Mutations at the interface of a nanobody and a HicA family toxin

The target is a bacterial HicA family toxin of a type II toxin-antitoxin system.

Target sequence: MAKKKKREFYRKNFADLSIKIPWKYFKDILIKNFGFEMESKRGSVRVFVREDQRFTVHKPHGKGDSFVSKWARKRAIEVLDALGLLDKEN

Starting nanobody, numbered sequentially along the chain: EVQLVESGGGLVQPGGSLRLSCTTSTSIDSFFSTGWYRQAPGKQRELVASISVDGITDYADSMKGRFTISRDNARNTVFLEMNNLTTEDTAVYYCNAFGPAGGRVFEEYWGQGTQVTVSS

A model of the two together, with the target as the first chain:
Amino acid sequence: MAKKKKREFYRKNFADLSIKIPWKYFKDILIKNFGFEMESKRGSVRVFVREDQRFTVHKPHGKGDSFVSKWARKRAIEVLDALGLLDKEN
Amino acid sequence: EVQLVESGGGLVQPGGSLRLSCTTSTSIDSFFSTGWYRQAPGKQRELVASISVDGITDYADSMKGRFTISRDNARNTVFLEMNNLTTEDTAVYYCNAFGPAGGRVFEEYWGQGTQVTVSS
Repeated sequence: MAKKKKREFYRKNFADLSIKIPWKYFKDILIKNFGFEMESKRGSVRVFVREDQRFTVHKPHGKGDSFVSKWARKRAIEVLDALGLLDKEN
Repeated sequence: EVQLVESGGGLVQPGGSLRLSCTTSTSIDSFFSTGWYRQAPGKQRELVASISVDGITDYADSMKGRFTISRDNARNTVFLEMNNLTTEDTAVYYCNAFGPAGGRVFEEYWGQGTQVTVSS
């Protein structure tokens, strides 16, 4: 898979907050594609950890297909940028 | 309106090989992940293999070393090469994809399935 196509997909779909992502896919993308570990804390608290970065989000309430909040999406994008995993243009 | 169409199933002897194909109606790059599940009679549907937009593959433990997933983006096709088949591989194999497919919500899509039968 070419690096340009990977960057285009993530910027077009994952970083576009208007596109809704169910929690199970958000979690799987972070773990399987970006190499995070997820720690479950009390209640809905989930902590994603990779290298020297960690961030906390709340798993949305409801079953199966509940969407990740825009706030959780923003936090993930900030951490991915800090790790250099979203490759910025220019 | 997203369609996944499987082909390549059939009857094969133990120890044989098959290659399954899945052609998608939208660009394969519009999905986060594409792959294969299977369901044998009386069993739950299980992951066989998947490949992400990054080219990252995920195989069920029992398939490692025998099955290979790949894709041809120009032809919107995902392949599953199956080697050293046994009767325990007999199942309906389903193409699966998930992602936005050019839309506004990540969704999961399924093909109709193709039968693989391993019998002497």

All structures and binding effects described here come from computation rather than measurement.

The first trial, Phe98Leu in the nanobody's CDR3, is predicted to boost binding greatly. Leucine rests against the target's helical Tyr25, as phenylalanine did. The binder's Glu108 now lies against that tyrosine too, while its Asp29 loses some contact with target Lys5. A smaller hydrophobic side chain may let the loop settle more closely around Tyr25. This variant becomes the running best.

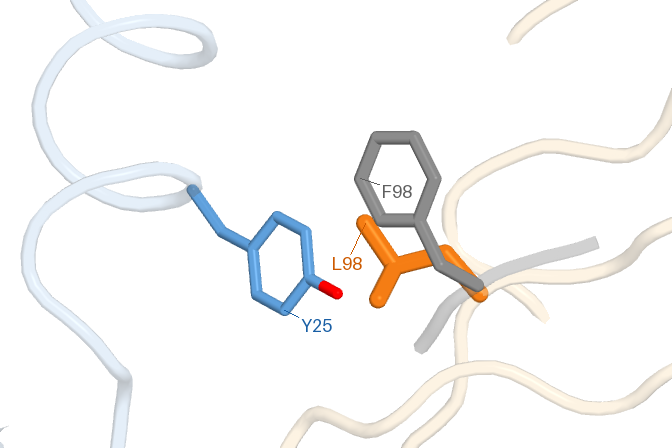
Phe98Leu beside target Tyr25, with the old side chain in gray, the new one in orange and target residues in blue. Here and below, any dashes link polar atoms that lie close in one sampled model; the text goes by what most predictions agree on, which may be fewer bonds.

Phe31Gly, in CDR1, is strongly disfavored by the calculation. The phenylalanine only grazes target Phe9, yet with glycine the complex cannot be modelled reliably. So little contact does not explain the loss; perhaps a substantial side chain here supports the loop's shape.

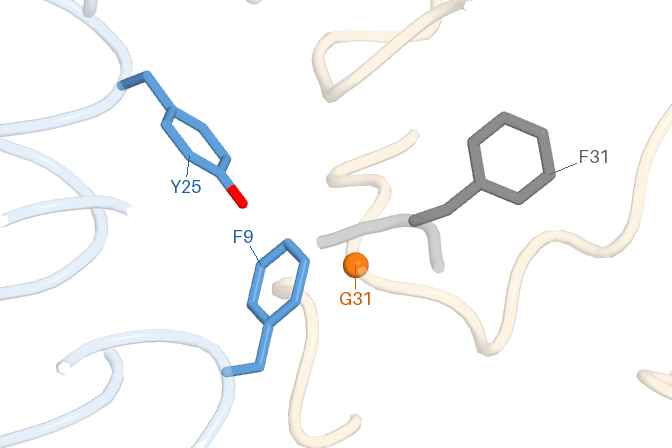
Phe31Gly with target Phe9 and Tyr25.

For Pro100Leu in CDR3, the predicted effect is strongly negative. Proline touches target Phe9 and Asn13, whereas leucine keeps Asn13 and exchanges Phe9 for Ile19. Losing the aromatic contact or proline's rigidity may be costly in this background, and the mutation is not kept.

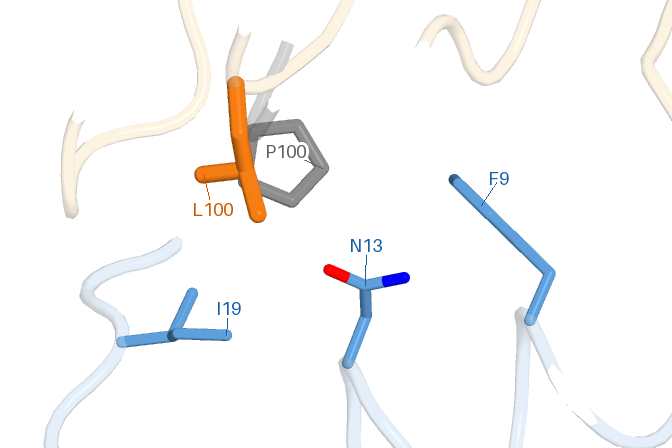
Pro100Leu with target Phe9, Asn13 and Ile19.

Ser52Arg, in CDR2, is predicted to impair binding. The serine's hydrogen bond to target Asn33 gives way to an arginine contact with target Phe34. Binder Phe32 and Leu98 gain contacts, but the binder's Asp54 also loses its bond to Asn33, Asp29 its salt bridge to Lys5, and Phe32 its contact with Phe9. The long side chain seems to disturb a site suited to a small one.

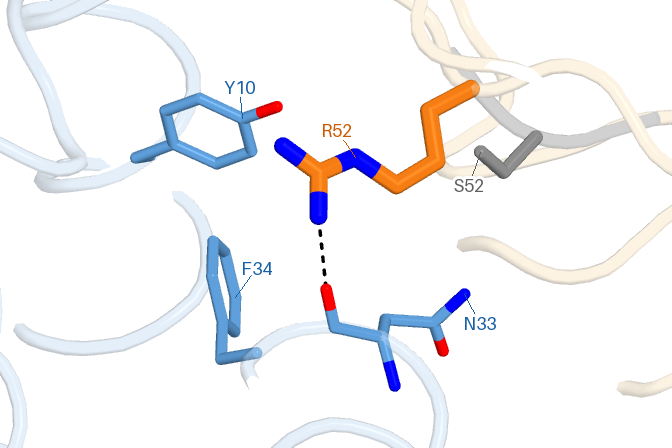
Ser52Arg with target Tyr10, Asn33 and Phe34.

The calculation also disfavors Asp54Asn in CDR2. Aspartate lies against target Lys6 and Tyr10 and hydrogen-bonds to Tyr10 and Asn33. Asparagine keeps the Tyr10 bond and makes a backbone hydrogen bond with Lys6, but loses the rest. As the two side chains are similar in size, the negative charge probably matters beside the target's basic N-terminal stretch.

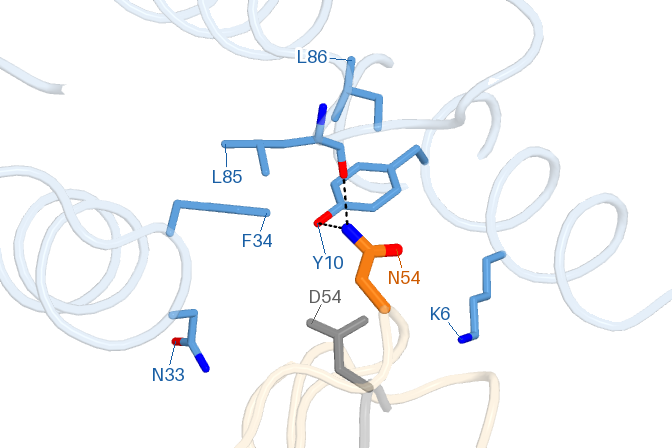
Asp54Asn with target residues including Lys6, Tyr10 and Asn33.

Ser30Pro, in CDR1, is predicted to destabilize the complex. Both residues merely brush target Phe9, so the contacts offer no explanation. Proline may constrain this part of the backbone unfavorably.

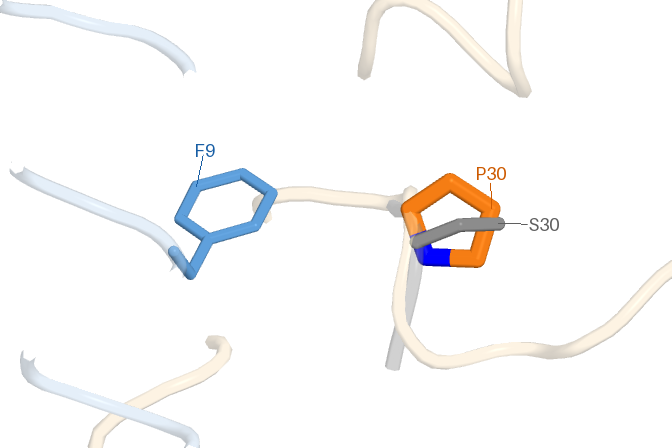
Ser30Pro beside target Phe9.

Combining Gly99Ala, Pro100Thr, Phe106Pro and Glu108Asp in CDR3 is predicted to diminish binding severely, and no dependable binding mode emerges. In the running best, Gly99 has no steady partner, Pro100 touches target Phe9 and Asn13, and Glu108 hydrogen-bonds to Tyr25. Phe106 contacts the target's Phe9, Asn13, Ile19, Ile21 and Ile29, and pairs its backbone with Lys20. With so much altered, no single mutation can be blamed.

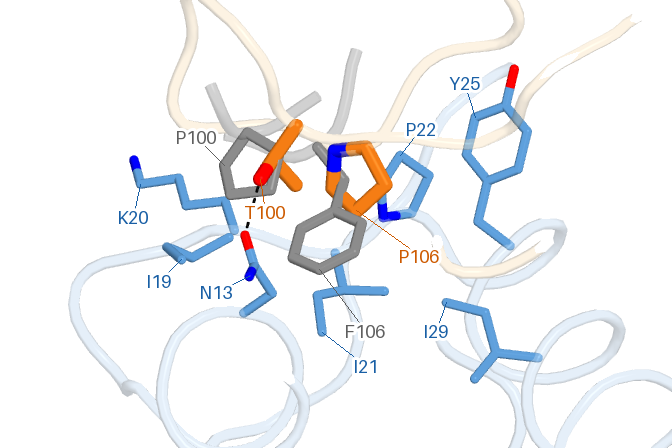
Phe106Pro and Pro100Thr with target residues including Asn13, Ile19, Ile21 and Tyr25.

Phe31Leu, Phe32Leu, Ile56Leu and Gly103Glu together have a strongly negative predicted effect, leaving the nanobody's placement uncertain. Binder Phe31 and Gly103 were marginal contacts, and Ile56 leaned on target Asn33. Phe32, however, spanned the target's helical Phe9, Tyr10, Ile29 and Asn33. Losing that broad aromatic surface is a plausible cause, though it is not tested alone.

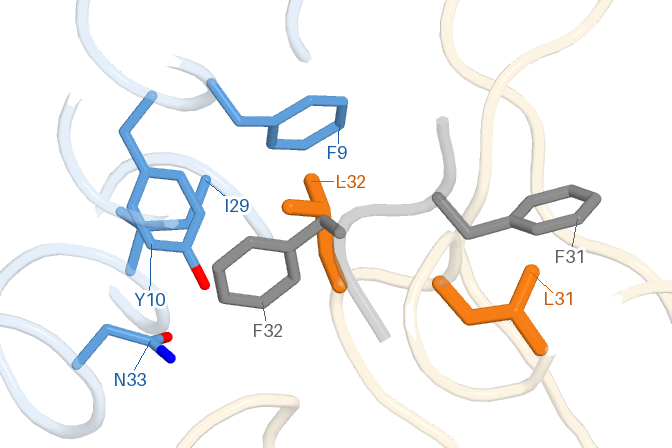
Phe32Leu and Phe31Leu with target Phe9, Tyr10, Ile29 and Asn33.

The calculation heavily disfavors the set Asp54Asn, Leu98Ala, Pro100Ile and Gly103Asn, and finds no convincing arrangement of the complex. Asp54Asn was already unfavorable alone. In addition, alanine offers little to replace the contact of binder Leu98 with target Tyr25, and the proline beside target Phe9 and Asn13 is gone. These costs may accumulate.

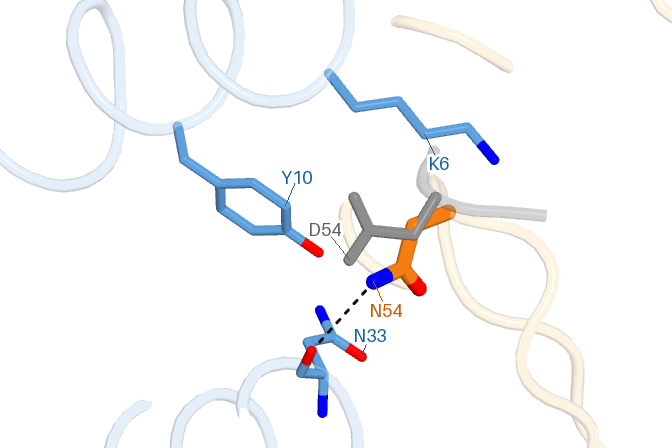
Asp54Asn with target Lys6, Tyr10 and Asn33.

Phe31Met, Ser33Asn, Asp58His and Pro100Leu are jointly predicted to improve binding. Where the binder's Ser33 had no steady partner, its new Asn33 touches target Lys32 and hydrogen-bonds to the target's own Asn33. His58 replaces a salt bridge to Lys32 with a packing contact, Met31 still only skims Phe9, and Leu100 again meets Asn13 and Ile19.

Nearby, binder Phe32 gains target Asn13 and Phe14 and trades packing against target Asn33 for a backbone hydrogen bond, while binder Ser52 and Asp54 lose their bonds to that residue. Since Pro100Leu was unfavorable alone, its companions either outweigh its cost or change its setting. All four mutations enter the running best.

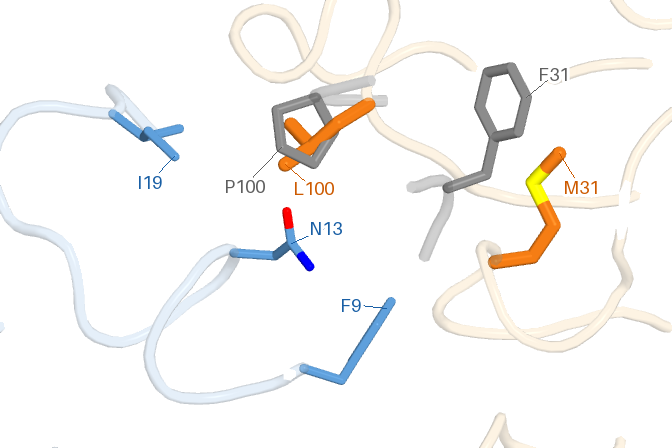
Pro100Leu and Phe31Met with target Phe9, Asn13 and Ile19.

Ser30Gly, Phe32Tyr, Ser50Gly and Leu98Phe in combination are predicted to destabilize the complex substantially. Binder Tyr32 hydrogen-bonds to target Asn13 but loses Phe14 and the backbone bond to target Asn33. Gly30 changes little in contact, and Gly50 gives up a faint touch on Lys32. Phe98 adds target Asp28 to its neighbors, and CDR3 gains contacts with Lys20 and Phe67, without offsetting the loss. Reversing the earlier Phe98Leu probably contributes, and the tyrosine hydroxyl may fit poorly in a largely hydrophobic site.

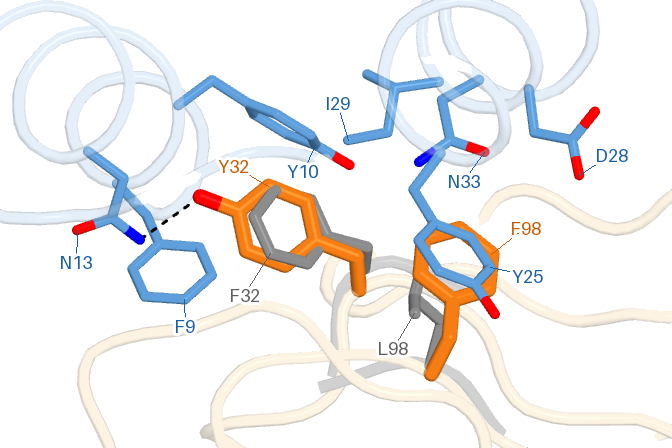
Phe32Tyr and Leu98Phe with target residues including Phe9, Asn13, Tyr25 and Ile29.

Reverting the binder's CDR1 asparagine alone, Asn33Ser, is predicted to impair binding sharply. Serine holds neither target Lys32 nor target Asn33. Binder Phe32 also loses Phe14 and Asp54 loses Tyr10, although CDR3 gains contacts with Lys20 and Pro22. This isolates the asparagine as an important part of the running best, probably because its amide reaches a partner that serine cannot.

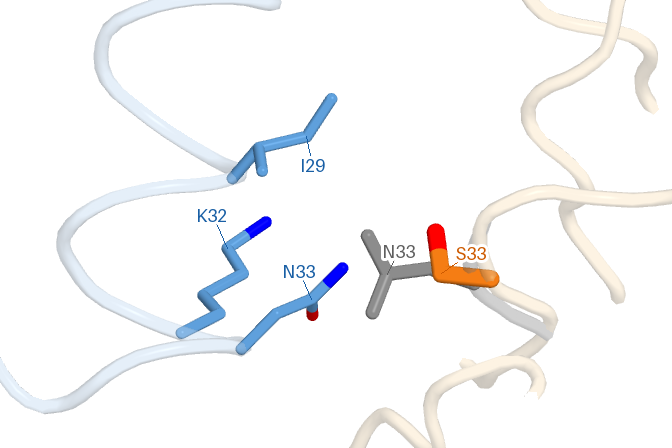
Binder Asn33Ser with target Ile29, Lys32 and Asn33.

With Ser30Arg, Asn33Asp, Ser52Asp and Ile56Val, the predicted effect is strongly negative and the binding mode is unresolved. Binder Ser30 and Ile56 had only light contacts, but binder Asn33 and Ser52 both engaged the target's Asn33. Two carboxylates around that neutral amide could repel each other and be costly to bury, although their effects cannot be separated from the others.

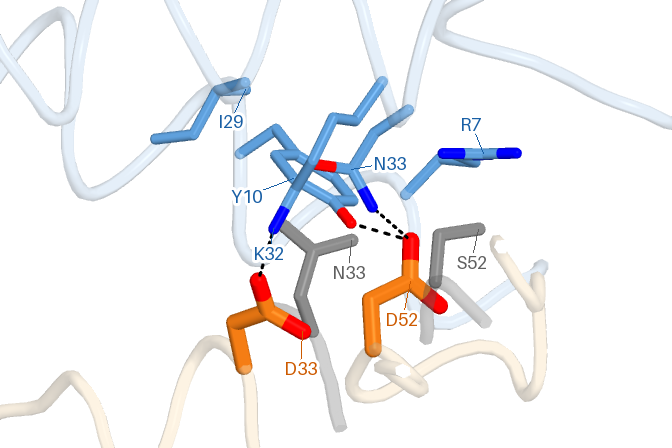
Binder Ser52Asp and Asn33Asp with target residues including Lys32 and Asn33.

Leu100Asp, in CDR3, is predicted to diminish binding greatly. Aspartate stays beside target Ile19 but loses Asn13. Binder Arg104 and Val105 gain contacts, while Phe32 and Ser52 lose their links to target Asn33 and Phe106 loses Pro22. A charge next to the hydrophobic Ile19 is probably unfavorable, and the disturbance appears to spread across the interface.

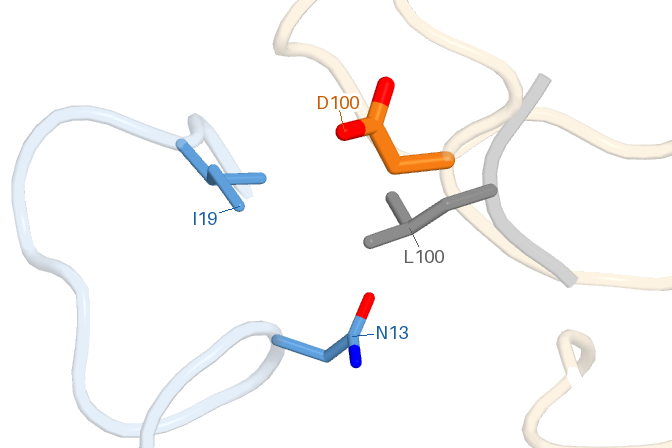
Leu100Asp with target Asn13 and Ile19.

Phe106Gly is strongly disfavored by the calculation, which no longer places the nanobody with confidence. The CDR3 phenylalanine contacted the target's loop residues Ile19, Ile21 and Pro22 and its helical Tyr25 and Ile29. Glycine leaves this hydrophobic patch uncovered and loosens the backbone, either of which could matter.

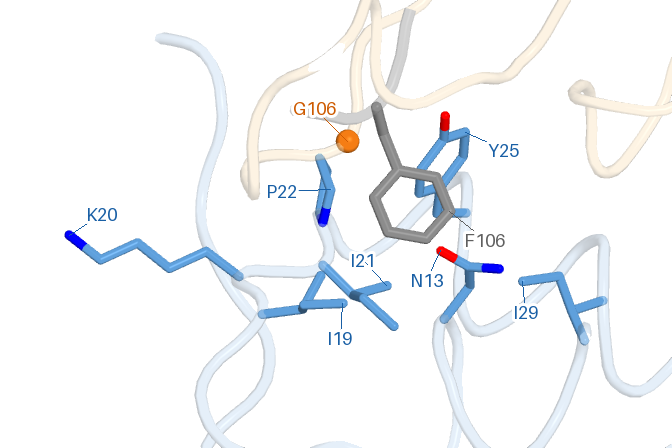
Phe106Gly with target residues including Ile19, Ile21, Pro22, Tyr25 and Ile29.

Phe106Lys is likewise predicted to destabilize the complex severely, and yields no trustworthy model. Lysine would bring a flexible, charged side chain to the patch that phenylalanine covered, where its amino group would probably be poorly solvated.

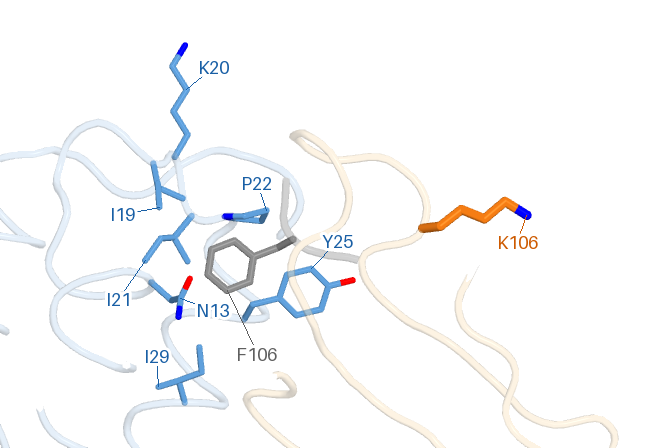
Phe106Lys, laid onto the earlier design's pose, with target residues including Ile19, Ile21 and Tyr25.

Phe106Pro, made by itself, is predicted to stabilize the complex. Proline retains only target Ile21 from the phenylalanine's partners. Elsewhere, the binder's framework Tyr37 gains a hydrogen bond to target Lys32, and Leu47 and Ser50 close against that lysine, while Asp54 loses Lys6. A large ring is evidently dispensable here. Unlike glycine or lysine, proline is both nonpolar and rigid, and it may hold CDR3 so that the framework can approach. The mutation is kept, despite having appeared in an unfavorable combination on an earlier background.

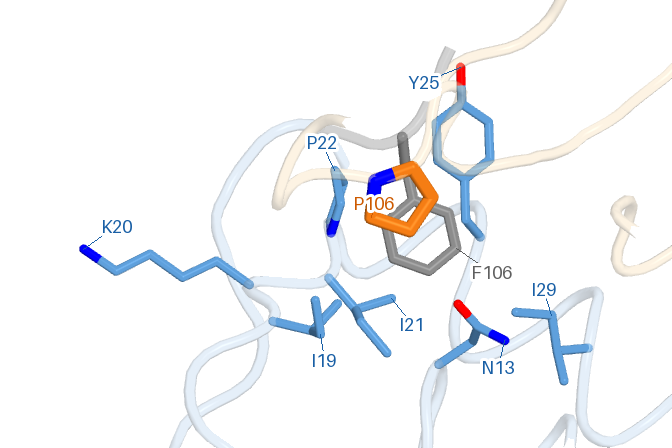
Phe106Pro with target residues including Ile19, Ile21, Pro22, Tyr25 and Ile29.

Ser50Asp, Leu98Gly, Leu100Tyr and Val105Ile together are predicted to impair binding heavily, and the modelled complex is unreliable. Binder Ser50 sat against target Lys32, Leu98 against Tyr25 and Ile29, Leu100 against Asn13 and Ile19, and Val105 against Pro22 and Phe67. Glycine removes a hydrophobic contact and the larger residues may crowd their sites, but the individual effects are unknown.

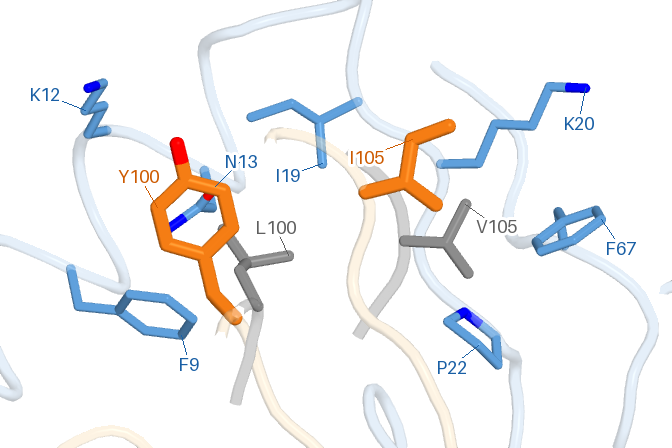
Leu100Tyr and Val105Ile with target residues including Asn13, Ile19, Pro22 and Phe67.

The best design overall carries Phe31Met, Ser33Asn, Asp58His, Phe98Leu, Pro100Leu and Phe106Pro. It is predicted to bind far better than the starting nanobody, and its interface is modelled with confidence.

Final sequence: EVQLVESGGGLVQPGGSLRLSCTTSTSIDSMFNTGWYRQAPGKQRELVASISVDGITHYADSMKGRFTISRDNARNTVFLEMNNLTTEDTAVYYCNALGLAGGRVPEEYWGQGTQVTVSS

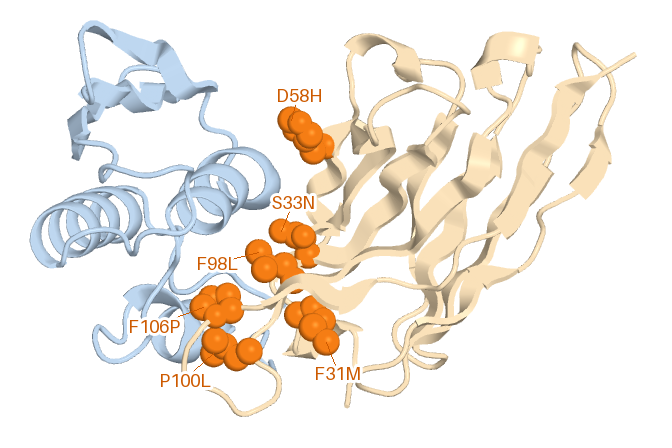
The final complex, with the target in pale blue, the binder in pale orange and side chains that differ from the start as orange spheres.

Against this target, the predictions favor hydrophobic cover of the helices, supported by well-placed polar groups. Binder Phe32 spans target Phe9, Tyr10, Asn13, Phe14 and Ile29, and leucine is preferred to phenylalanine at position 98, beside Tyr25 and Ile29. Asparagine at binder position 33 and a small serine at 52 engage target Asn33, while aspartate at 54 bonds to Tyr10 and forms a salt bridge with Arg7. Target Lys32 is surrounded by binder Tyr37, Leu47, Ser50 and His58.

Along the target's loop from Ile19 to Pro22, the calculations favor proline at binder position 106 and a nonpolar residue at 100, where leucine is accepted only alongside other mutations. The backbone of binder Arg104 pairs with target Lys20. The changes to avoid are glycine at 31 or 106, proline at 30, arginine at 52, loss of the amide at 33 or the charge at 54, and charged residues such as Asp100 or Lys106 against the target's hydrophobic surface.